# Interface Edits in a Minibinder Against a Streptomyces LuxR-Family Regulator

The target is a LuxR-family regulatory protein from Streptomyces, or possibly one domain of it.

Target sequence: MTAQLLTPAQVRVIAGYARGRRTHEIAADAHVTISAVRAHVDRAIARAGLKSHRQAALVDHAYARGYLAGLQPEPRPPASVAGRQLQVLRFLAEGLTAEEIAAQLGLKPSTVIEHCTRLYATLGARHRAHAVALGWQAGLLGPAPKSVGRR

Starting binder sequence: MSDVEKALDALYYIQDFIDERDWLNKKFRIELVKLAVELLIKLFAGSKESKEIKKKLIKAKKEYVKKQ

Predicted structure:
Amino acid sequence: MTAQLLTPAQVRVIAGYARGRRTHEIAADAHVTISAVRAHVDRAIARAGLKSHRQAALVDHAYARGYLAGLQPEPRPPASVAGRQLQVLRFLAEGLTAEEIAAQLGLKPSTVIEHCTRLYATLGARHRAHAVALGWQAGLLGPAPKSVGRR
Amino acid sequence: MSDVEKALDALYYIQDFIDERDWLNKKFRIELVKLAVELLIKLFAGSKESKEIKKKLIKAKKEYVKKQ
Repeated sequence: MTAQLLTPAQVRVIAGYARGRRTHEIAADAHVTISAVRAHVDRAIARAGLKSHRQAALVDHAYARGYLAGLQPEPRPPASVAGRQLQVLRFLAEGLTAEEIAAQLGLKPSTVIEHCTRLYATLGARHRAHAVALGWQAGLLGPAPKSVGRR
Repeated sequence: MSDVEKALDALYYIQDFIDERDWLNKKFRIELVKLAVELLIKLFAGSKESKEIKKKLIKAKKEYVKKQ
């Protein structure tokens, strides 16, 4: 029982978000209702024990647990993401909204939104779950922080 | 798709659209979802399933609010 936390159907849905697909696009591609896709997401979040109900946290979890190891990295130019943008990317992977990230960093939400916009442009991301996936593919995210002393 | 499925899919599409807009604060997101539910209840008022649709849309709204 404990060996299969996510089902193949759940992994397929998460892989869709990792490619920058939106819920309605995943539903259309799979010939199911949006409600069915959301049910897969809700069950996956519950099985993973995630605090956040956001797609980005689920993508991060799936990468960390190896569910997406077979998903080929997207062809992208090398991305240089550091400092504040890397902090923001890590919070997005935790499933935080811009408002929540702003509270964590003592910034205005508008400032965090500007960081997200630049981050997405740098990574070529369509949305925050896609940015998290591209971050994993680029080695910016991983099981351990890539730099020591961050904080 | 049944009218129930159509109504729920429309609401979930709208919720997903709202949630992608990170710049919308929590209060405003909740108000937009409440508006969407009111409009969908009205849109499906002529359906044979209108009572079930209303019940399920109100339940989905409450679940959305709880998650915010």

All structures and binding outcomes here come from computed models of the binder with its target, not from measurements.

## Helix 1 and the adjoining loop

The first variant makes the edit Y12→E in binder helix 1, where the tyrosine lies against target S35 and R38. With Y12→E in place, the target is predicted to be engaged far worse than by the starting design. No reliable binding mode emerges, suggesting that a negative charge near the arginine cannot substitute for the ring's broad surface.

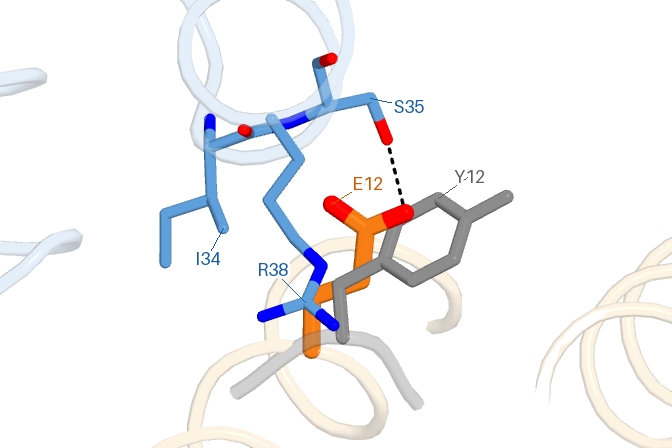
Binder Y12→E beside target I34, S35 and R38, with the old side chain gray, the new one orange and the target's residues blue. Here and below, any dashes link polar atoms that lie close in one sampled model; the discussion ignores those that don't recur across predictions.

D22→R reverses the charge of a binder loop residue that forms a salt bridge with target R128. According to the model, the edit likely diminishes binding greatly. The binder finds no convincing placement, plausibly because an attractive pair becomes a repulsive one.

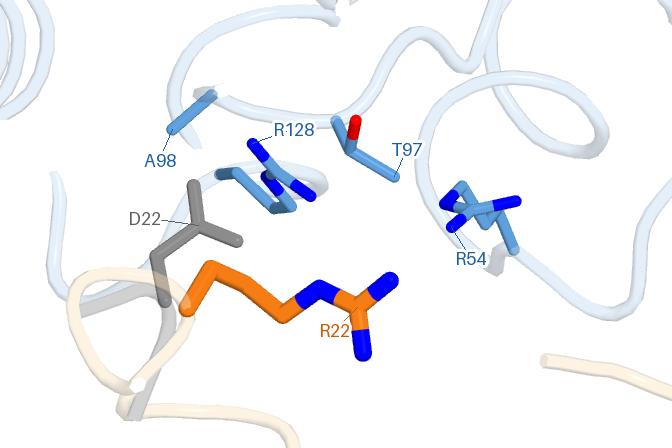
Binder D22→R with target R54, T97, A98 and R128.

In helix 1, D16→T replaces an aspartate hydrogen-bonded to target T23. After this edit, the predicted affinity is much lower, and the arrangement of the complex is uncertain. Threonine can also hydrogen-bond, but may lack the reach and charge this site requires.

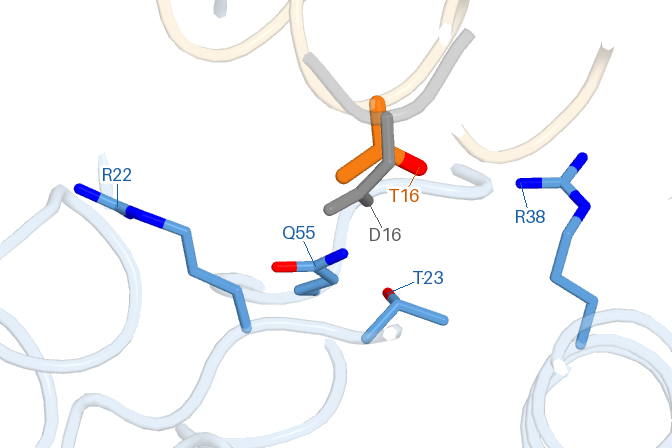
Binder D16→T with target R22, T23, R38 and Q55.

N25→S shortens a binder loop residue that only grazes target E99. Swapping in serine is expected to leave an about equally good binder. The contact remains marginal, which may explain the indifference, and the edit is not kept.

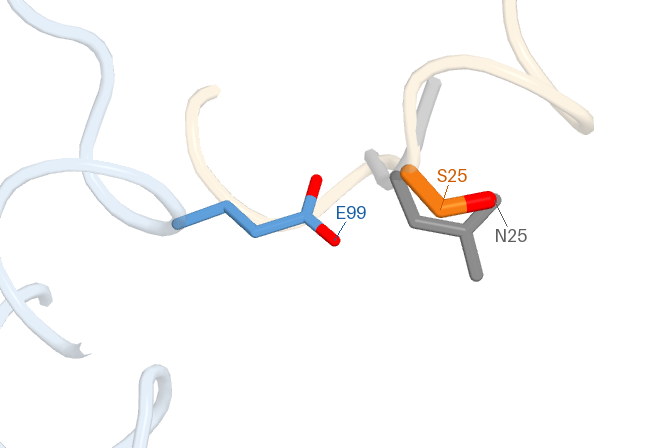
Binder N25→S near target E99.

At the end of helix 1, E20→G removes a side chain that rests against target R22 and forms a salt bridge with it. Assuming the binder acquires this edit, the complex is predicted to be less stable. Glycine merely brushes target R128, while binder R21 comes near the like-charged target R22. Lost packing and a more flexible helix end could both contribute.

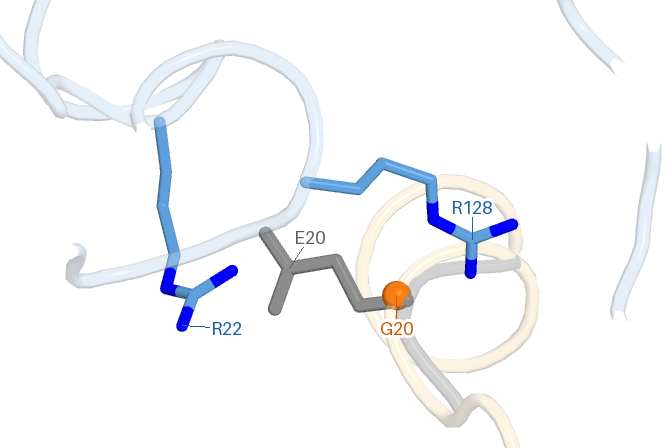
Binder E20→G with target R22 and R128.

E20→P replaces the same partner of target R22 with proline. With proline in place, modelled engagement is far worse than for the starting design, still the best design so far. No dependable complex forms, perhaps because proline lacks a backbone amide hydrogen and distorts the end of the helix.

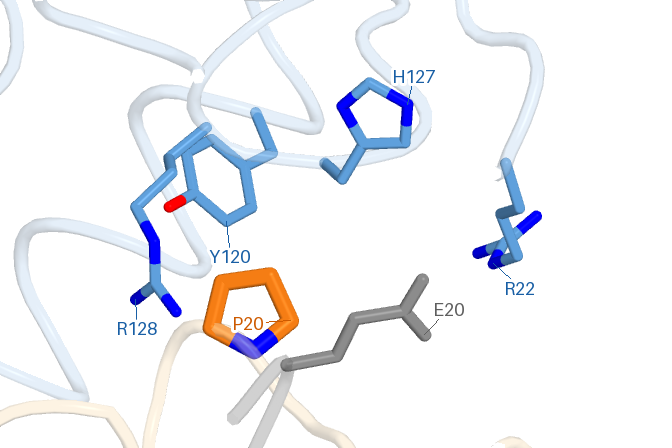
Binder E20→P, laid onto the earlier design's pose, with target R22, Y120, H127 and R128.

## The periphery and the aromatic face of helix 1

E31→K reverses a charge in binder helix 2, at a position with no persistent target contact. From what the model says, the edit likely enhances binding, and this variant becomes the best design so far. The lysine makes no lasting contact either. Elsewhere, binder E20 now meets target H127, and binder K67 approaches the like-charged target R38. These contacts do not clearly explain the gain.

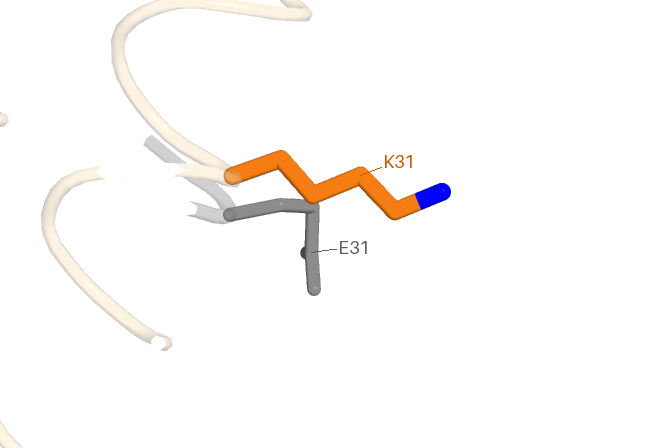
Binder E31→K, with no target residue close enough to be drawn.

Y13→F/D16→T alters binder Y13, which lies against target H24 and I34, and binder D16, which here hydrogen-bonds to target T23 and pairs with target R38. After both edits, the computed affinity is much lower than that of the best design so far, with no trustworthy binding mode. The earlier result for D16→T suggests that it could suffice, leaving the effect of Y13→F unknown.

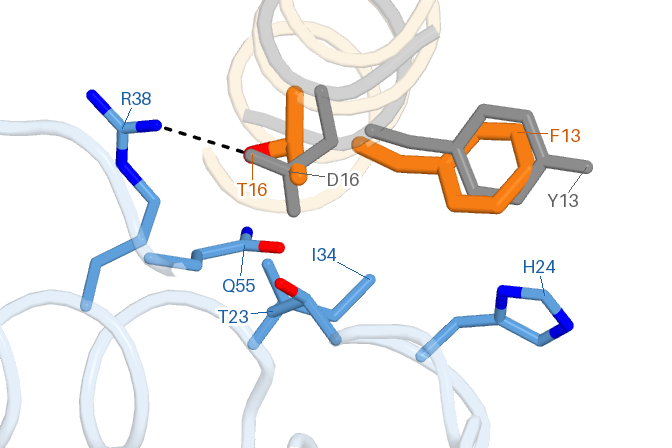
Binder Y13→F/D16→T with target T23, H24, I34, R38 and Q55.

Y12→F removes only the hydroxyl from a ring that contacts target I34, S35 and R38. Swapping in phenylalanine is predicted to give a weaker binder. The ring retains target S35 and R38 but loses I34, and binder E20 parts from target H127. The hydroxyl may therefore help to seat the ring.

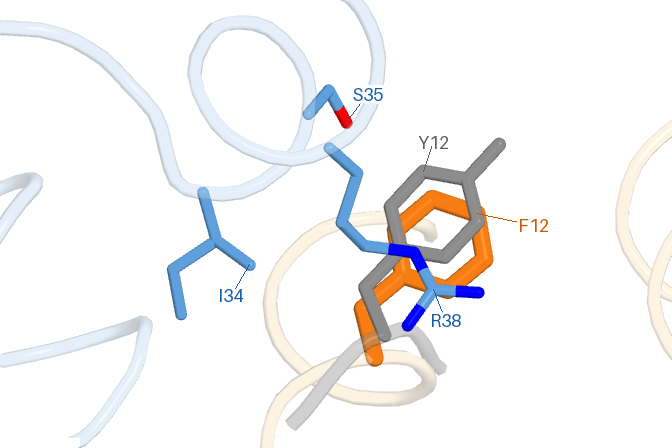
Binder Y12→F with target I34, S35 and R38.

N25→R puts a long, positive side chain at the loop position that skims target E99. If the binder acquires it, the complex is expected to be less stable. Arginine settles against target E99 and P109, but binder E20 loses target H127 and binder K67 moves away from target R38. Accommodating the extra bulk may disturb the fit elsewhere.

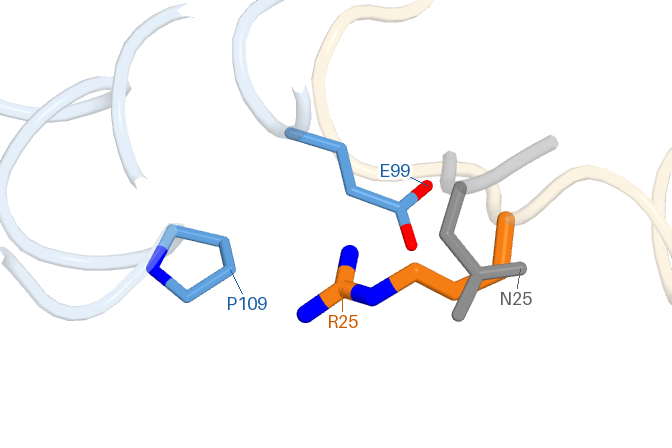
Binder N25→R with target E99 and P109.

E5→Y/Y12→F changes a helix 1 glutamate that scarcely reaches target T33, together with the tyrosine lying on target I34, S35 and R38. With both edits in place, the target is predicted to be engaged far worse than by the best design so far. Binder Y5 finds no steady partner, F12 again loses target I34, and E20 loses target H127. Since Y12→F alone costs less, E5→Y probably adds to the damage.

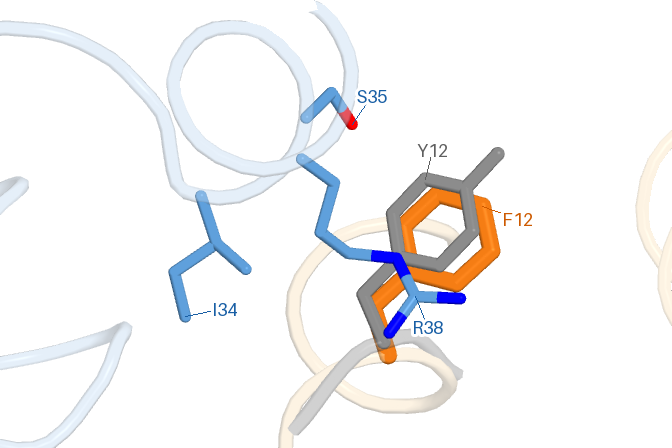
The binder's Y12→F edit within E5→Y/Y12→F, with target I34, S35 and R38.

## The ends of helix 1 and its polar contacts

E20→W replaces the glutamate that touches target H127 and forms a salt bridge with target R22. The model indicates that this likely has little effect on binding, and the edit is not carried forward. Tryptophan spreads across target Y17, R22, Q55, H127, R128 and A129. Binder D16 and D22 gain contact with target T23 and Y120, respectively, but the salt bridges to target R22 and R38 disappear. Added packing may simply offset lost charge pairing.

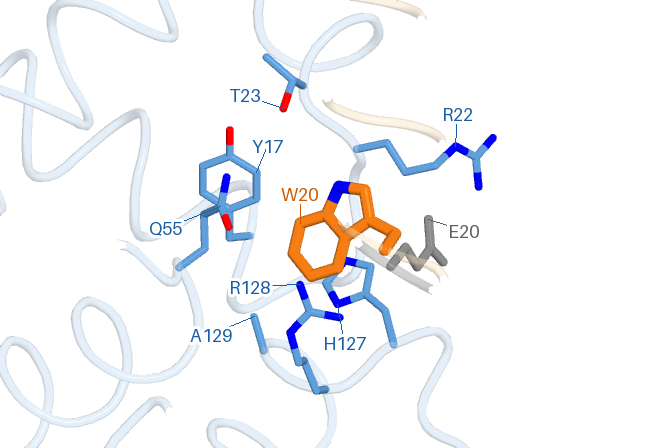
Binder E20→W with target Y17, R22, T23, Q55, H127, R128 and A129.

E5→Q neutralizes the glutamate at the fringe of target T33 while preserving its length. After this edit, the predicted affinity is higher, and it joins E31→K in the best design so far. Glutamine hydrogen-bonds to target S35 and rests on target T33, a contact binder D9 gives up. A flexible amide, able to donate and accept hydrogen bonds, seems to suit this edge better than an acid or a large ring.

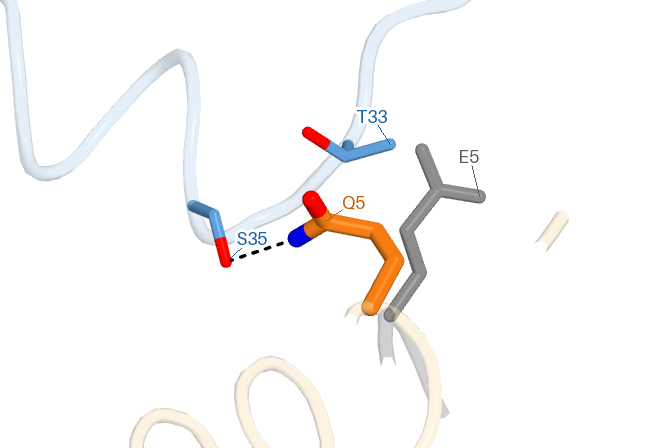
Binder E5→Q with target T33 and S35.

D22→G removes the loop aspartate, which now hydrogen-bonds to target Y120 as well as pairing with target R128. Swapping in glycine is expected to weaken binding. Only faint contacts with target A98 and R128 remain. Together with the larger penalty for arginine, this suggests that the site prefers a negative charge.

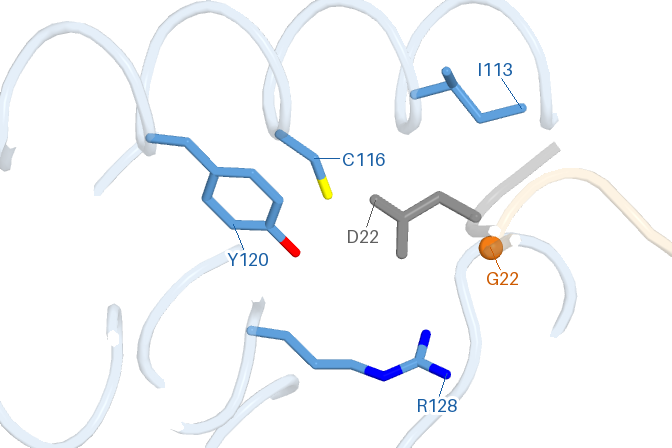
Binder D22→G with target I113, C116, Y120 and R128.

D9→E/E20→I changes two helix 1 residues. Binder D9 touches target I34 and hydrogen-bonds to the I34 and S35 backbone and the S35 side chain, while binder E20 contacts target R22 and H127. Assuming the binder acquires both edits, the modelled complex is more stable, making this the best design so far.

Binder E9 keeps those contacts and also reaches target T33, and binder I20 retains the packing without the salt bridge. Binder D16 gains hydrogen bonds to target Q55 and the T23 backbone, and binder D22 settles against target Y120. Longer reach at position 9 and a nonpolar surface at position 20 could each help, but neither edit is tested alone.

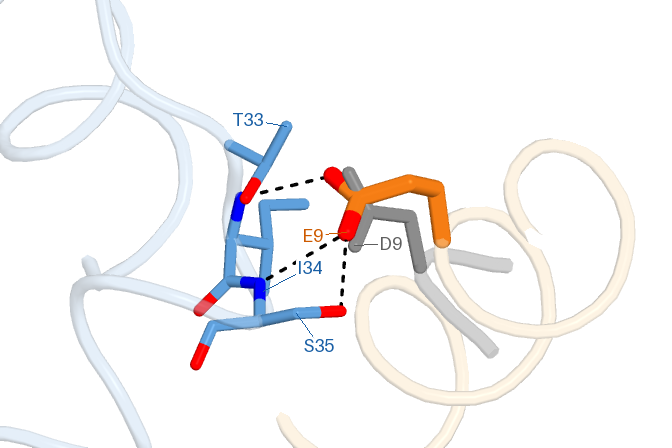
The binder's D9→E edit within D9→E/E20→I, with target T33, I34 and S35.

Q15→D puts a shorter, acidic residue in place of the helix 1 glutamine that hydrogen-bonds to target R38. With aspartate in place, predicted engagement is far worse than for the best design so far. A salt bridge to target R38 forms, but the binder shifts. Its D16 trades target Q55 for R22 and H24, its D19 loses a backbone hydrogen bond to target R128, and its I20 leaves target H127. The new charge pair may pull the helix out of register.

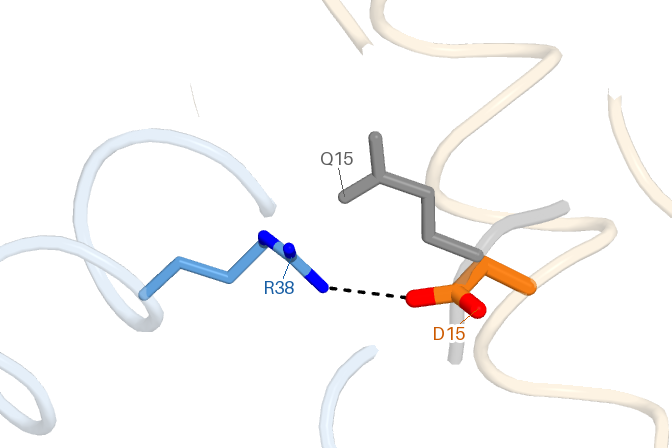
Binder Q15→D beside target R38.

E9→N shortens and neutralizes the residue that lies on target T33 and I34 and bonds to the backbone of I34 and S35. From what the model says, the edit likely diminishes binding severely. Asparagine keeps its bonds to target S35 and still touches I34, but loses T33 and the I34 backbone bond. A carboxylate is probably better suited to accepting hydrogen bonds from neighbouring backbone amides at the start of a target helix.

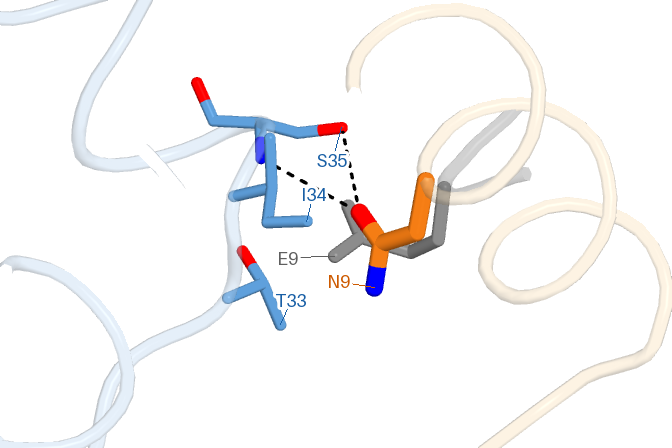
Binder E9→N with target T33, I34 and S35.

## The interface as a whole

The overall best design carries E5→Q/D9→E/E20→I/E31→K. It is predicted to bind far better than the starting design, and its interface is modelled with confidence.

Final binder sequence: MSDVQKALEALYYIQDFIDIRDWLNKKFRIKLVKLAVELLIKLFAGSKESKEIKKKLIKAKKEYVKKQ

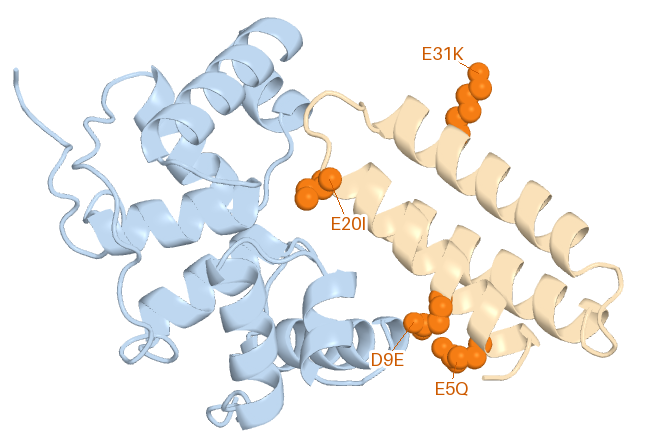
The whole final complex, with the target pale blue, the binder pale orange and the side chains that differ from the start as orange spheres.

The predictions favor an interface carried by binder helix 1 and the following loop. Against target T33, I34 and S35, they prefer glutamine at binder position 5 and an acid at 9. Further along, they favor tyrosine at 12 and glutamine at 15 beside target R38, and aspartate at 16 beside target T23. Binder position 20 appears to need a side chain that can lie against target R22 and H127, though it need not be charged, whereas position 22 is best left as aspartate facing target Y120 and R128. Lysine is favored at binder position 31 for unclear reasons. Binder Y13, W23 and K67 also contact the target, but their individual importance is untested.

The predictions argue against glycine or proline at binder position 20, removing the acids at 9, 16 or 22, and placing acids at 12 or 15 merely because an arginine is near. They also disfavor phenylalanine at 12, arginine at 25 and probably tyrosine at 5.